Q: What is the starting design, and how does it sit on its target?
A: It is a nanobody of 112 residues, aimed at a TraB family protein from an unclassified member of the Planctomycetota. The sequence used may be only one domain of that protein. Structures here are predicted, and whether a swap helps or hurts binding is also a computed judgment, not a measurement. The model cannot place the starting design reliably, so its contacts are unknown. Residues are numbered straight along each chain. The parent is always the best design so far.
Target sequence: MFPTTMRRLIHIPIIHNSADLGSLSELVQAHYGKIFGETSWNQREQVVKALWTDIEANLDALRLDARKTRIYQDGLPICGFEEKIVRELARAGSSNHQLILRLLDRGAVLMGTEDSQLLMEEYEIQKHRLAQKEAESSTRAEQEKQTDRVLKERDSFIAKRIAATLKEGGVGLLFLGALHSMDELRSTDIRVETLGDSLHKTVRRPRS
Starting binder sequence: EVQLVESGGGLVQAGGSLRLSCVASGITPDDSLMAWYRQPPGNERDWVATIYGDLTARADSVKGRFTVSRDNAKNTLYLQMNSLEPEDTATYYCWDDSLKIWGQGTLVTVSS

Predicted starting complex, target first:
Amino acid sequence: MFPTTMRRLIHIPIIHNSADLGSLSELVQAHYGKIFGETSWNQREQVVKALWTDIEANLDALRLDARKTRIYQDGLPICGFEEKIVRELARAGSSNHQLILRLLDRGAVLMGTEDSQLLMEEYEIQKHRLAQKEAESSTRAEQEKQTDRVLKERDSFIAKRIAATLKEGGVGLLFLGALHSMDELRSTDIRVETLGDSLHKTVRRPRS
Amino acid sequence: EVQLVESGGGLVQAGGSLRLSCVASGITPDDSLMAWYRQPPGNERDWVATIYGDLTARADSVKGRFTVSRDNAKNTLYLQMNSLEPEDTATYYCWDDSLKIWGQGTLVTVSS
């Protein structure tokens, strides 16, 4: 007899298309061009699309019942317009949000996930960071400190949102970058898995 | 300072196989996005394969022939290259997206 009352959350590590970046897209593309060369952005978009194809294949292999599935999404505020936001980003070419729409068509439930004030704060920090010349190490250190603080506050908010809304007997899908931490969920009945790991390590034991 | 060091390149006949390694010389984030790129002589650097956690992707030109993998315990990224063709001749580079660094490259030459 398995203890099956635990709630299950599957973390889907994400990487963004240019459509996901909104008004920051040009700044991020310019920064990327400095590292890889100016024509390299198309190759990055190819990589992102290929990764999303693999993500969808791994997710399909899980054979989840979509009607018992809740979707939590990076950057999606609790606002009452969640589905409109997803549809607009999908139409703009976001592989992430196109996959979400396919899941919604199968009966999955879309959840507003984030605090809008924290998202606005992160946007302002990233906008300033990307627009600046690479000059002062003290300014870079302060921006990194504020970025880290906002990241931790977003993680805490997201974890509390999931704990409050994920239903027993169902599965949550968390579309969120790999640098985020859901450690606050360790004190709950929610088992967190990472997509891709589940094929050969369905349940991971902590290791040092 | 973290450095990425590629190895395993060399001369191989068409149809042959090679395994490339990329070893990180310092602390790297677990499950960061890492990738292989290649630069054919006289051309721009082209994407080959990516690993992100356990998820992988490959360029269409190498699908079915190349496999990317990672050993986090050894801080090593691998590229297994099978059924090599002369068009695979290039300098192969390792990239770590979290650290925004390139390796110095390893040359692969595929003779007909």

Q: In which direction do Thr50→Ser and Tyr52→Asn, made together in the binder's second binding loop (CDR2), push binding?
A: Downward, by prediction. Both swaps shrink a side chain, and Asn also removes an aromatic ring. Neither the parent nor the design has a dependable pose, so no contact explains the drop, and the two swaps can't be separated. The parent stays as it was.

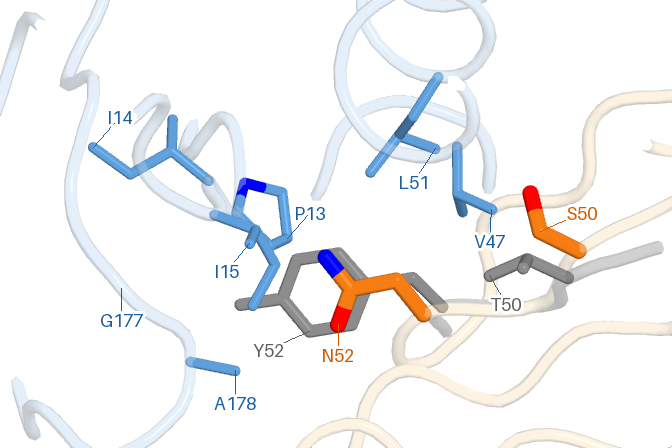
Close-up of Thr50→Ser and Tyr52→Asn, with old side chains gray, new ones orange and target residues, among them Pro13, Ile14, Val47 and Leu51, blue. The close-ups each come from a single predicted structure, whose polar contacts are dashed; the text goes by what most predictions agree on, which may be fewer bonds.

Q: Is the design with Thr50→Ile and Tyr52→Trp worse at binding than the parent?
A: Yes, it is predicted to be worse. Thr50 gives up its hydroxyl for a greasier side chain, while Tyr52 keeps an aromatic ring but loses its hydroxyl. Again there is no trustworthy pose on either side, so the cause stays open. Neither swap is kept.

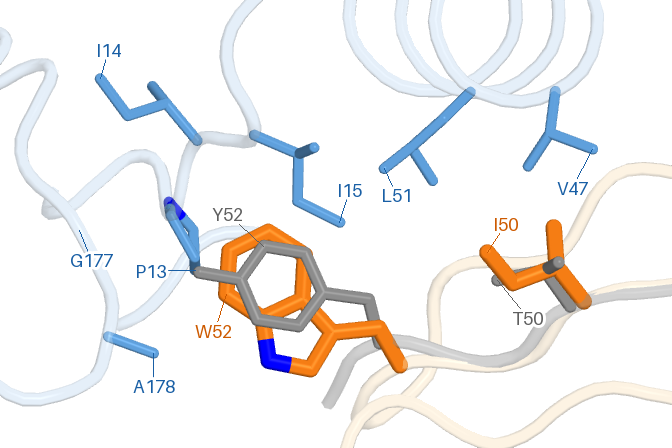
Close-up of Thr50→Ile and Tyr52→Trp near the target's Pro13, Ile14, Val47, Leu51 and Ala178.

Q: Can you tell me, please, whether binding gets worse or better with Tyr52→Gln and Leu55→Lys, both in CDR2?
A: Worse, most likely, according to the model. Gln is polar and has no ring, and Lys puts a positive charge where a greasy side chain was. Either could be responsible, and no reliable contacts exist to choose between them. The parent is unchanged.

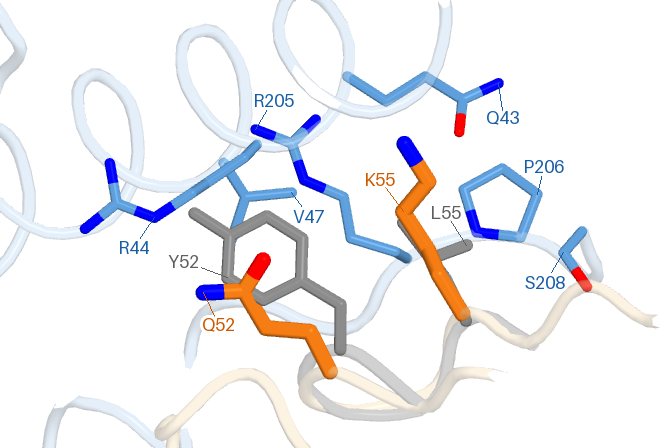
Close-up of Tyr52→Gln and Leu55→Lys, the old binder laid onto the new pose, with the target's Gln43, Arg44, Val47 and Arg205 among the residues drawn.

Q: If you tried Leu55→Val alone, what outcome for binding would you anticipate?
A: A decline is what the model predicts. Val is as greasy as Leu but smaller, so lost reach is a possible reason. That is only an inference, because the interface is still not resolved with confidence. Leu55 stays.

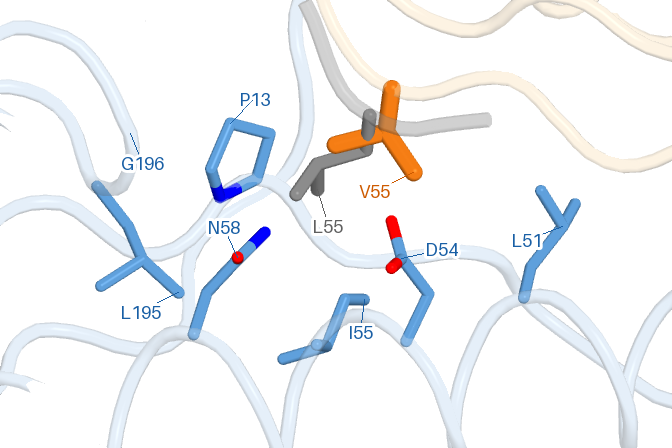
Close-up of Leu55→Val beside the target's Pro13, Leu51, Asp54, Ile55, Asn58 and Leu195.

Q: How's binding affected by Leu33→Val, in the first binding loop (CDR1), together with Tyr52→Glu in CDR2?
A: Negatively, by prediction. The first swap trims a greasy side chain, and the second replaces an aromatic ring with a negative charge. The contacts are unknown before and after, and the pair can't be split. Both positions revert to the parent's residues.

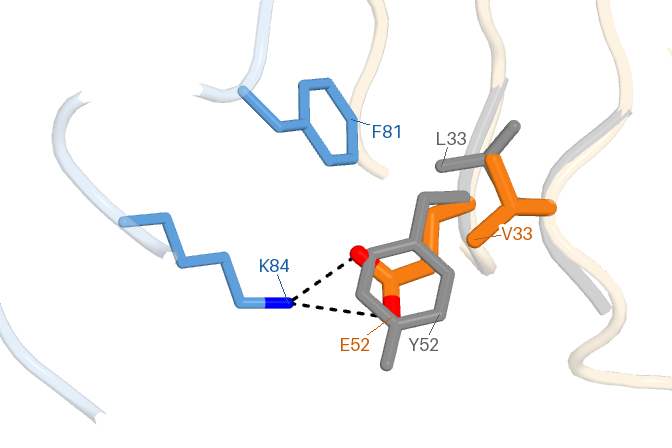
Close-up of Leu33→Val and Tyr52→Glu, the old binder laid onto the new pose, with the target's Phe81 and Lys84.

Q: Does Thr50→Phe, a single swap in CDR2, enhance binding of the binder to the target?
A: No, it is predicted to reduce binding. Phe is much larger than Thr and has no hydroxyl, so bulk or lost polarity might matter here. Without a dependable pose, the model can't say which. Thr50 remains in the parent.

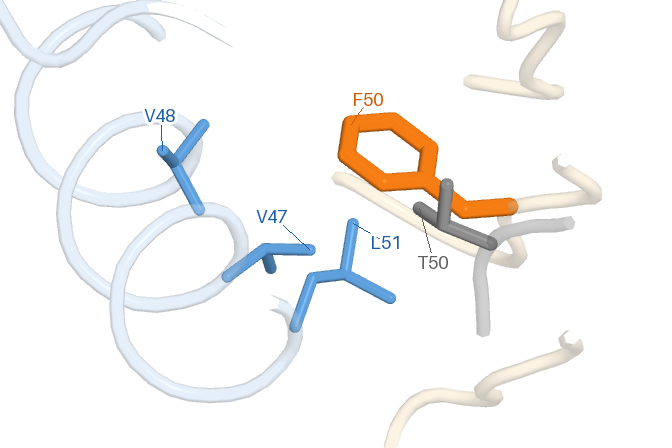
Close-up of Thr50→Phe near the target's Val47, Val48 and Leu51.

Q: In which direction does Asp54→Thr, also in CDR2, push binding?
A: Upward, by prediction, and Thr54 joins the parent. What Asp54 did is unknown, but the new design can be placed well enough to read contacts. The side chain of Thr54 hydrogen-bonds to the backbone of the target's Leu195 and rests against Gly196. A likely reason is that Thr stays polar without carrying Asp's negative charge.

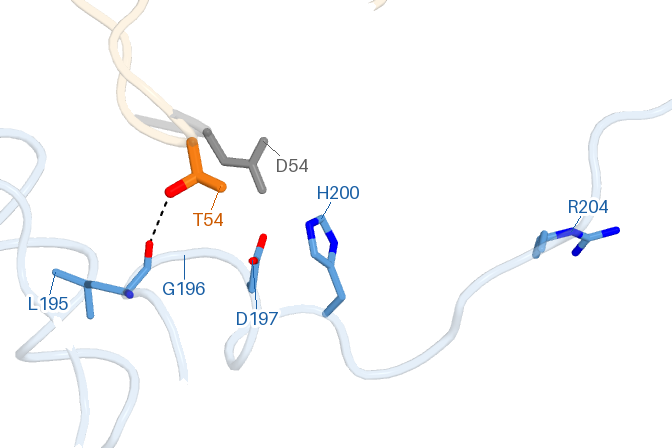
Close-up of Asp54→Thr near the target's Leu195, Gly196, Asp197, His200 and Arg204.

Q: Is the design with Tyr52→Pro worse at binding than the parent?
A: Yes, far worse, by prediction. In the parent, the Tyr52 side chain lies against the target's Pro13, Ile14 and Ala178 and hydrogen-bonds to the backbone of Ile14 and Ala178. With Pro, the dependable pose is gone. Pro has neither the aromatic ring nor the hydroxyl, which probably accounts for much of the loss. Tyr52 is kept.

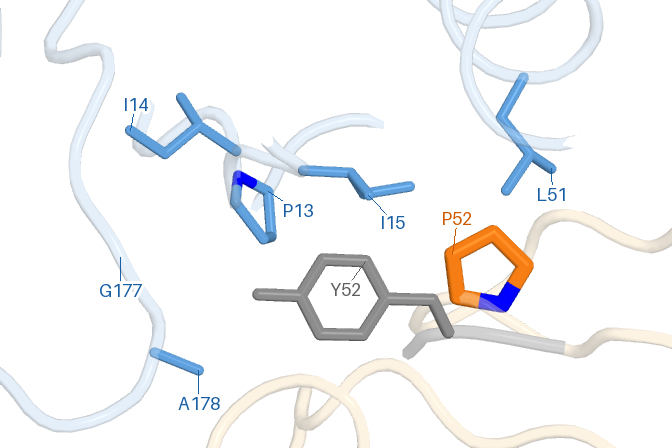
Close-up of Tyr52→Pro near the target's Pro13, Ile14, Ile15, Leu51, Gly177 and Ala178.

Q: Can you tell me, please, whether binding gets worse or better with Leu55→Phe in CDR2 and Leu99→Asn in the third binding loop (CDR3)?
A: Better, most likely, and both swaps are carried forward. Leu55 touches only the target's Ile55, whereas Phe55 reaches Pro13, Asp54, Ile55, Asn58 and Leu195. Position 99 has no steady target contact before or after. There are costs elsewhere: Tyr52 loses its contacts with Ala178, and Thr54 its hydrogen bond to Leu195. Phe's larger greasy surface plausibly helps, but the swaps were not tested apart.

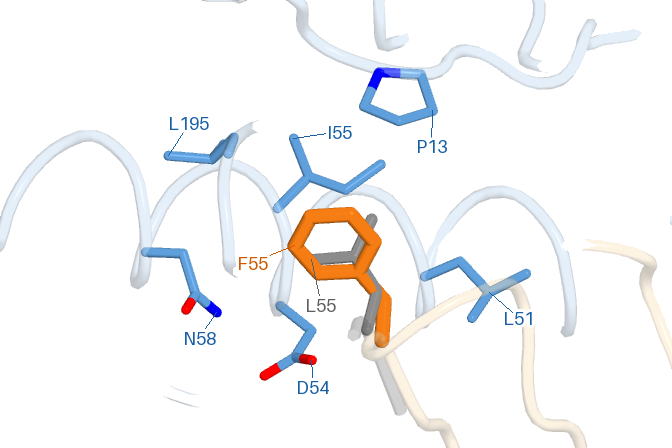
Close-up of Leu55→Phe near the target's Pro13, Leu51, Asp54, Ile55, Asn58 and Leu195.

Q: If you tried Leu33→Gly in CDR1, what outcome for binding would you anticipate?
A: A steep decline, as the model sees it. Leu33 has only a marginal contact with the target's Leu51, and Gly33 has none. The binder's Trp95, in CDR3, also loses its contact with the target's Ile35. Removing a whole greasy side chain may therefore cost more than its own small contact suggests. Leu33 stays.

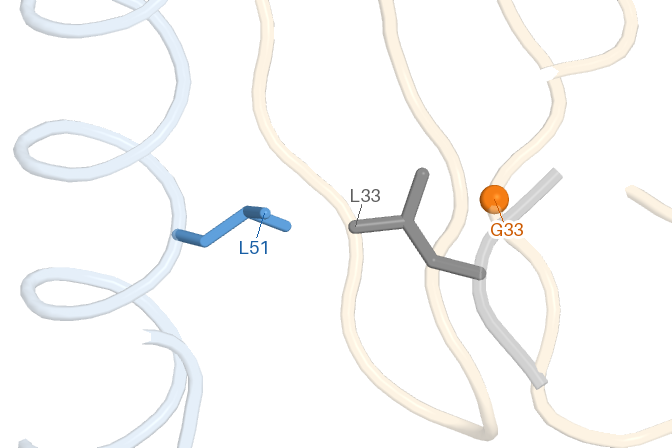
Close-up of Leu33→Gly near the target's Leu51.

Q: How's binding affected by Phe55→Tyr?
A: Negatively, by prediction. Tyr55 still touches the target's Pro13, Ile55 and Leu195 but no longer Asp54 or Asn58. Thr54 regains its hydrogen bond to the backbone of Leu195, yet that doesn't make up the difference. The two side chains differ by one hydroxyl, so the added polarity is a plausible reason. Phe55 is retained.

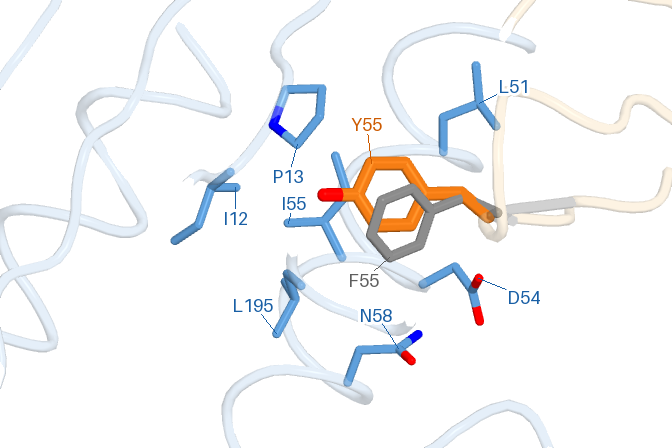
Close-up of Phe55→Tyr near the target's Pro13, Leu51, Asp54, Ile55, Asn58 and Leu195.

Q: Does Asp97→Gly, in CDR3, enhance binding of the binder to the target?
A: No, it is predicted to reduce binding greatly, and the dependable pose disappears. Asp97 has no steady contact with the target in the parent, so the contacts don't explain why losing its charged side chain matters so much. Asp97 stays.

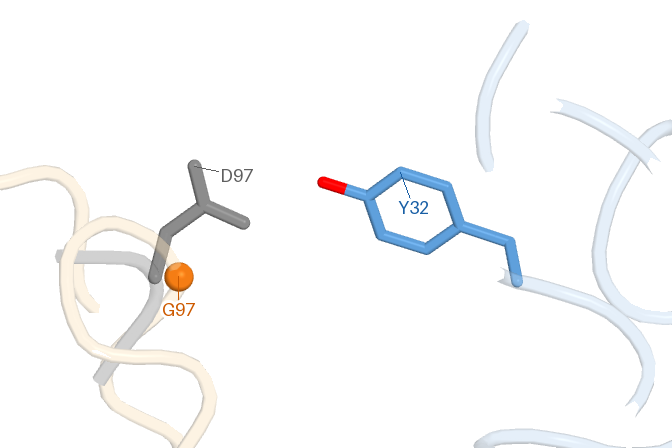
Close-up of Asp97→Gly, the variant laid onto the earlier design's pose, with the target's Tyr32.

Q: In which direction does Ala57→Phe, near the end of CDR2, push binding?
A: Sharply downward, by prediction. Ala57 sits against the target's Ala50 and Leu51, both on a helix. With Phe there, the model no longer finds a reliable pose. The likely reason is size, since a large ring replaces a single methyl group in a close contact. Ala57 is kept.

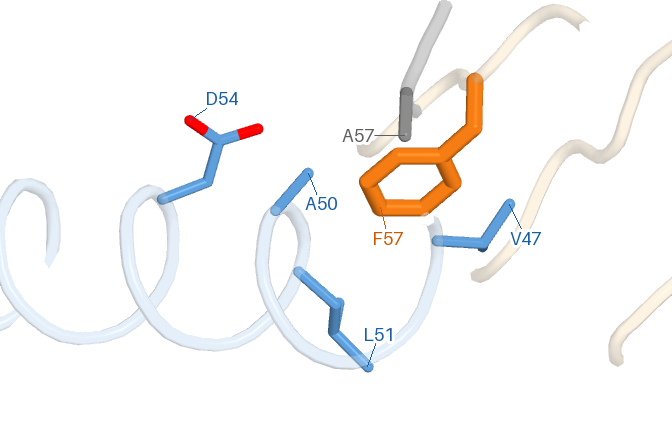
Close-up of Ala57→Phe near the target's Val47, Ala50, Leu51 and Asp54.

Q: Is the design with Gly53→Phe, in the middle of CDR2, worse at binding than the parent?
A: No, it is predicted to be far better, and Phe53 joins the parent. Gly53 has no side chain and no steady contact. Phe53 lies against the target's His11, Pro13, Ala178 and Thr194. Elsewhere, the binder's Tyr37 now meets the target's Ser40, Glu44 meets Thr39, and Lys100 meets Tyr32. The new aromatic surface probably drives much of the gain.

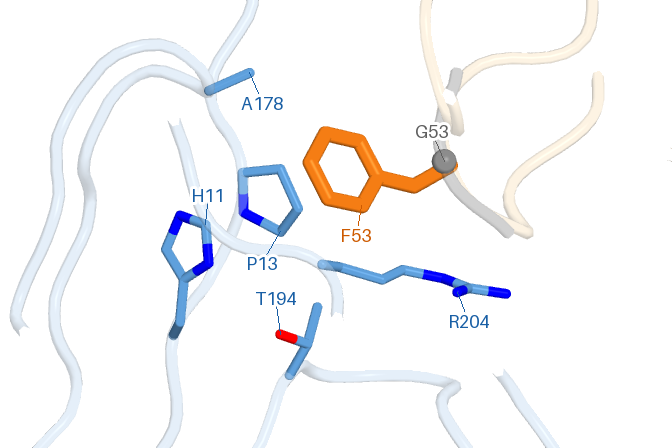
Close-up of Gly53→Phe near the target's His11, Pro13, Ala178, Thr194 and Arg204.

Q: Can you tell me, please, whether binding gets worse or better with Tyr52→Gly?
A: Much worse, most likely. In the parent, Tyr52 touches the target's Pro13, Ile14 and Leu51, and its side chain hydrogen-bonds to the backbone of Ile14. Gly can offer none of this, having no side chain, and the reliable pose is lost. Tyr52 stays.

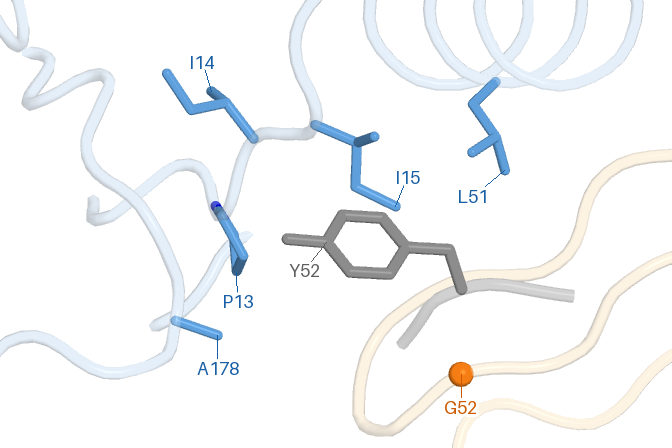
Close-up of Tyr52→Gly near the target's Pro13, Ile14, Ile15, Leu51 and Ala178.

Q: If you tried Ala57→Ser, what outcome for binding would you anticipate?
A: A decline, by prediction. Ser57 touches the same two target residues as Ala57, Ala50 and Leu51, so the contact list alone doesn't explain the result. Ser is only slightly larger but adds a hydroxyl, which may suit these greasy neighbors less well. Ala57 remains.

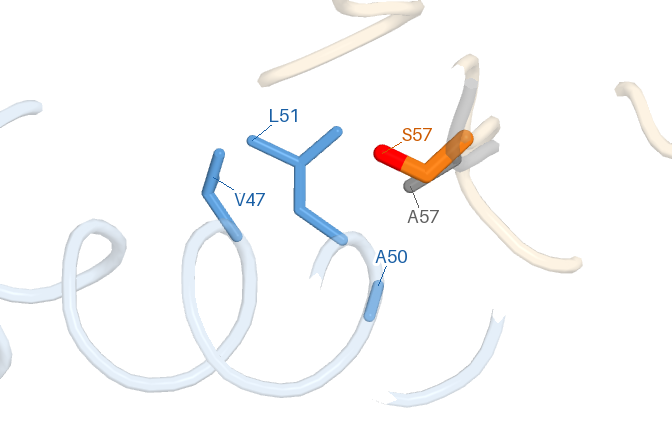
Close-up of Ala57→Ser near the target's Val47, Ala50 and Leu51.

Q: How's binding affected by Thr56→Leu and Ala57→Val, neighbors in CDR2?
A: Very negatively, by prediction. The local contacts survive: the backbone of residue 56 still hydrogen-bonds to the target's Asp54, and residue 57 still meets Ala50 and Leu51. But the whole pose shifts. Tyr37 loses Ser40, Glu44 loses Thr39, and the binder's Asp31 ends up near the target's Asp197, where like charges repel. Added bulk may cause the shift, though which swap is to blame can't be told. Neither is kept.

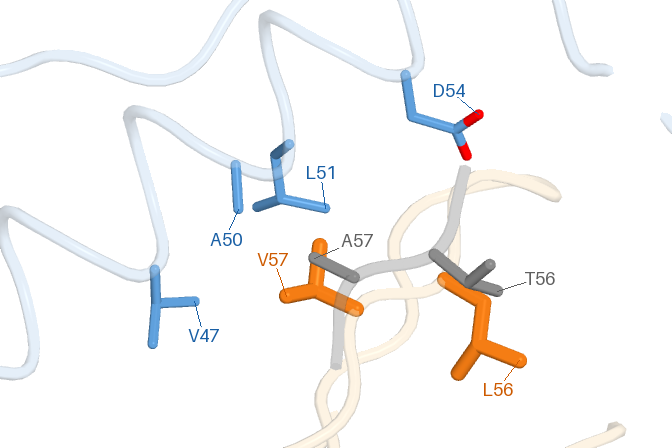
Close-up of Thr56→Leu and Ala57→Val near the target's Val47, Ala50, Leu51 and Asp54.

Q: Which design is the best overall?
A: The one carrying Gly53→Phe, Asp54→Thr, Leu55→Phe and Leu99→Asn. It is predicted to bind far better than the starting design, and its modelled interface is confident. CDR2 supplies much of the contact. Around it, the binder's Asp31 forms a salt bridge with the target's Arg204, Trp95 rests against Ile35 and Phe36, and Trp102 hydrogen-bonds to the backbone of those same two residues.
Final binder sequence: EVQLVESGGGLVQAGGSLRLSCVASGITPDDSLMAWYRQPPGNERDWVATIYFTFTARADSVKGRFTVSRDNAKNTLYLQMNSLEPEDTATYYCWDDSNKIWGQGTLVTVSS

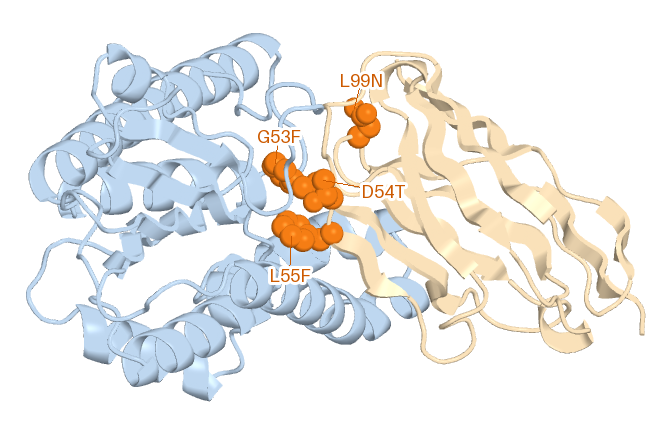
The whole final complex, target pale blue and binder pale orange, with the side chains that differ from the start as orange spheres.

Q: What does this target want from a binder?
A: The predictions favor a CDR2 that is aromatic in the middle and small at its end. Position 52 wants Tyr, with both ring and hydroxyl: all six replacements tried score worse, though four came with other swaps. Position 53 wants a large aromatic such as Phe, to cover His11, Pro13, Ala178 and Thr194. Position 55 favors a large, greasy side chain. Val and Tyr each do worse there than the residue they replace, while the case for Phe over Leu rests on a paired test.

Position 54 prefers Thr to Asp, although its hydrogen bond to Leu195 comes and goes between designs. Position 57 wants Ala, so avoid bulk there, and even a small added hydroxyl. Thr50 is best left alone, as is Leu33, whose loss to Gly is costly. Keep Asp97 too, even though its contacts don't show why. Whether Asn99 helps at all remains untested on its own.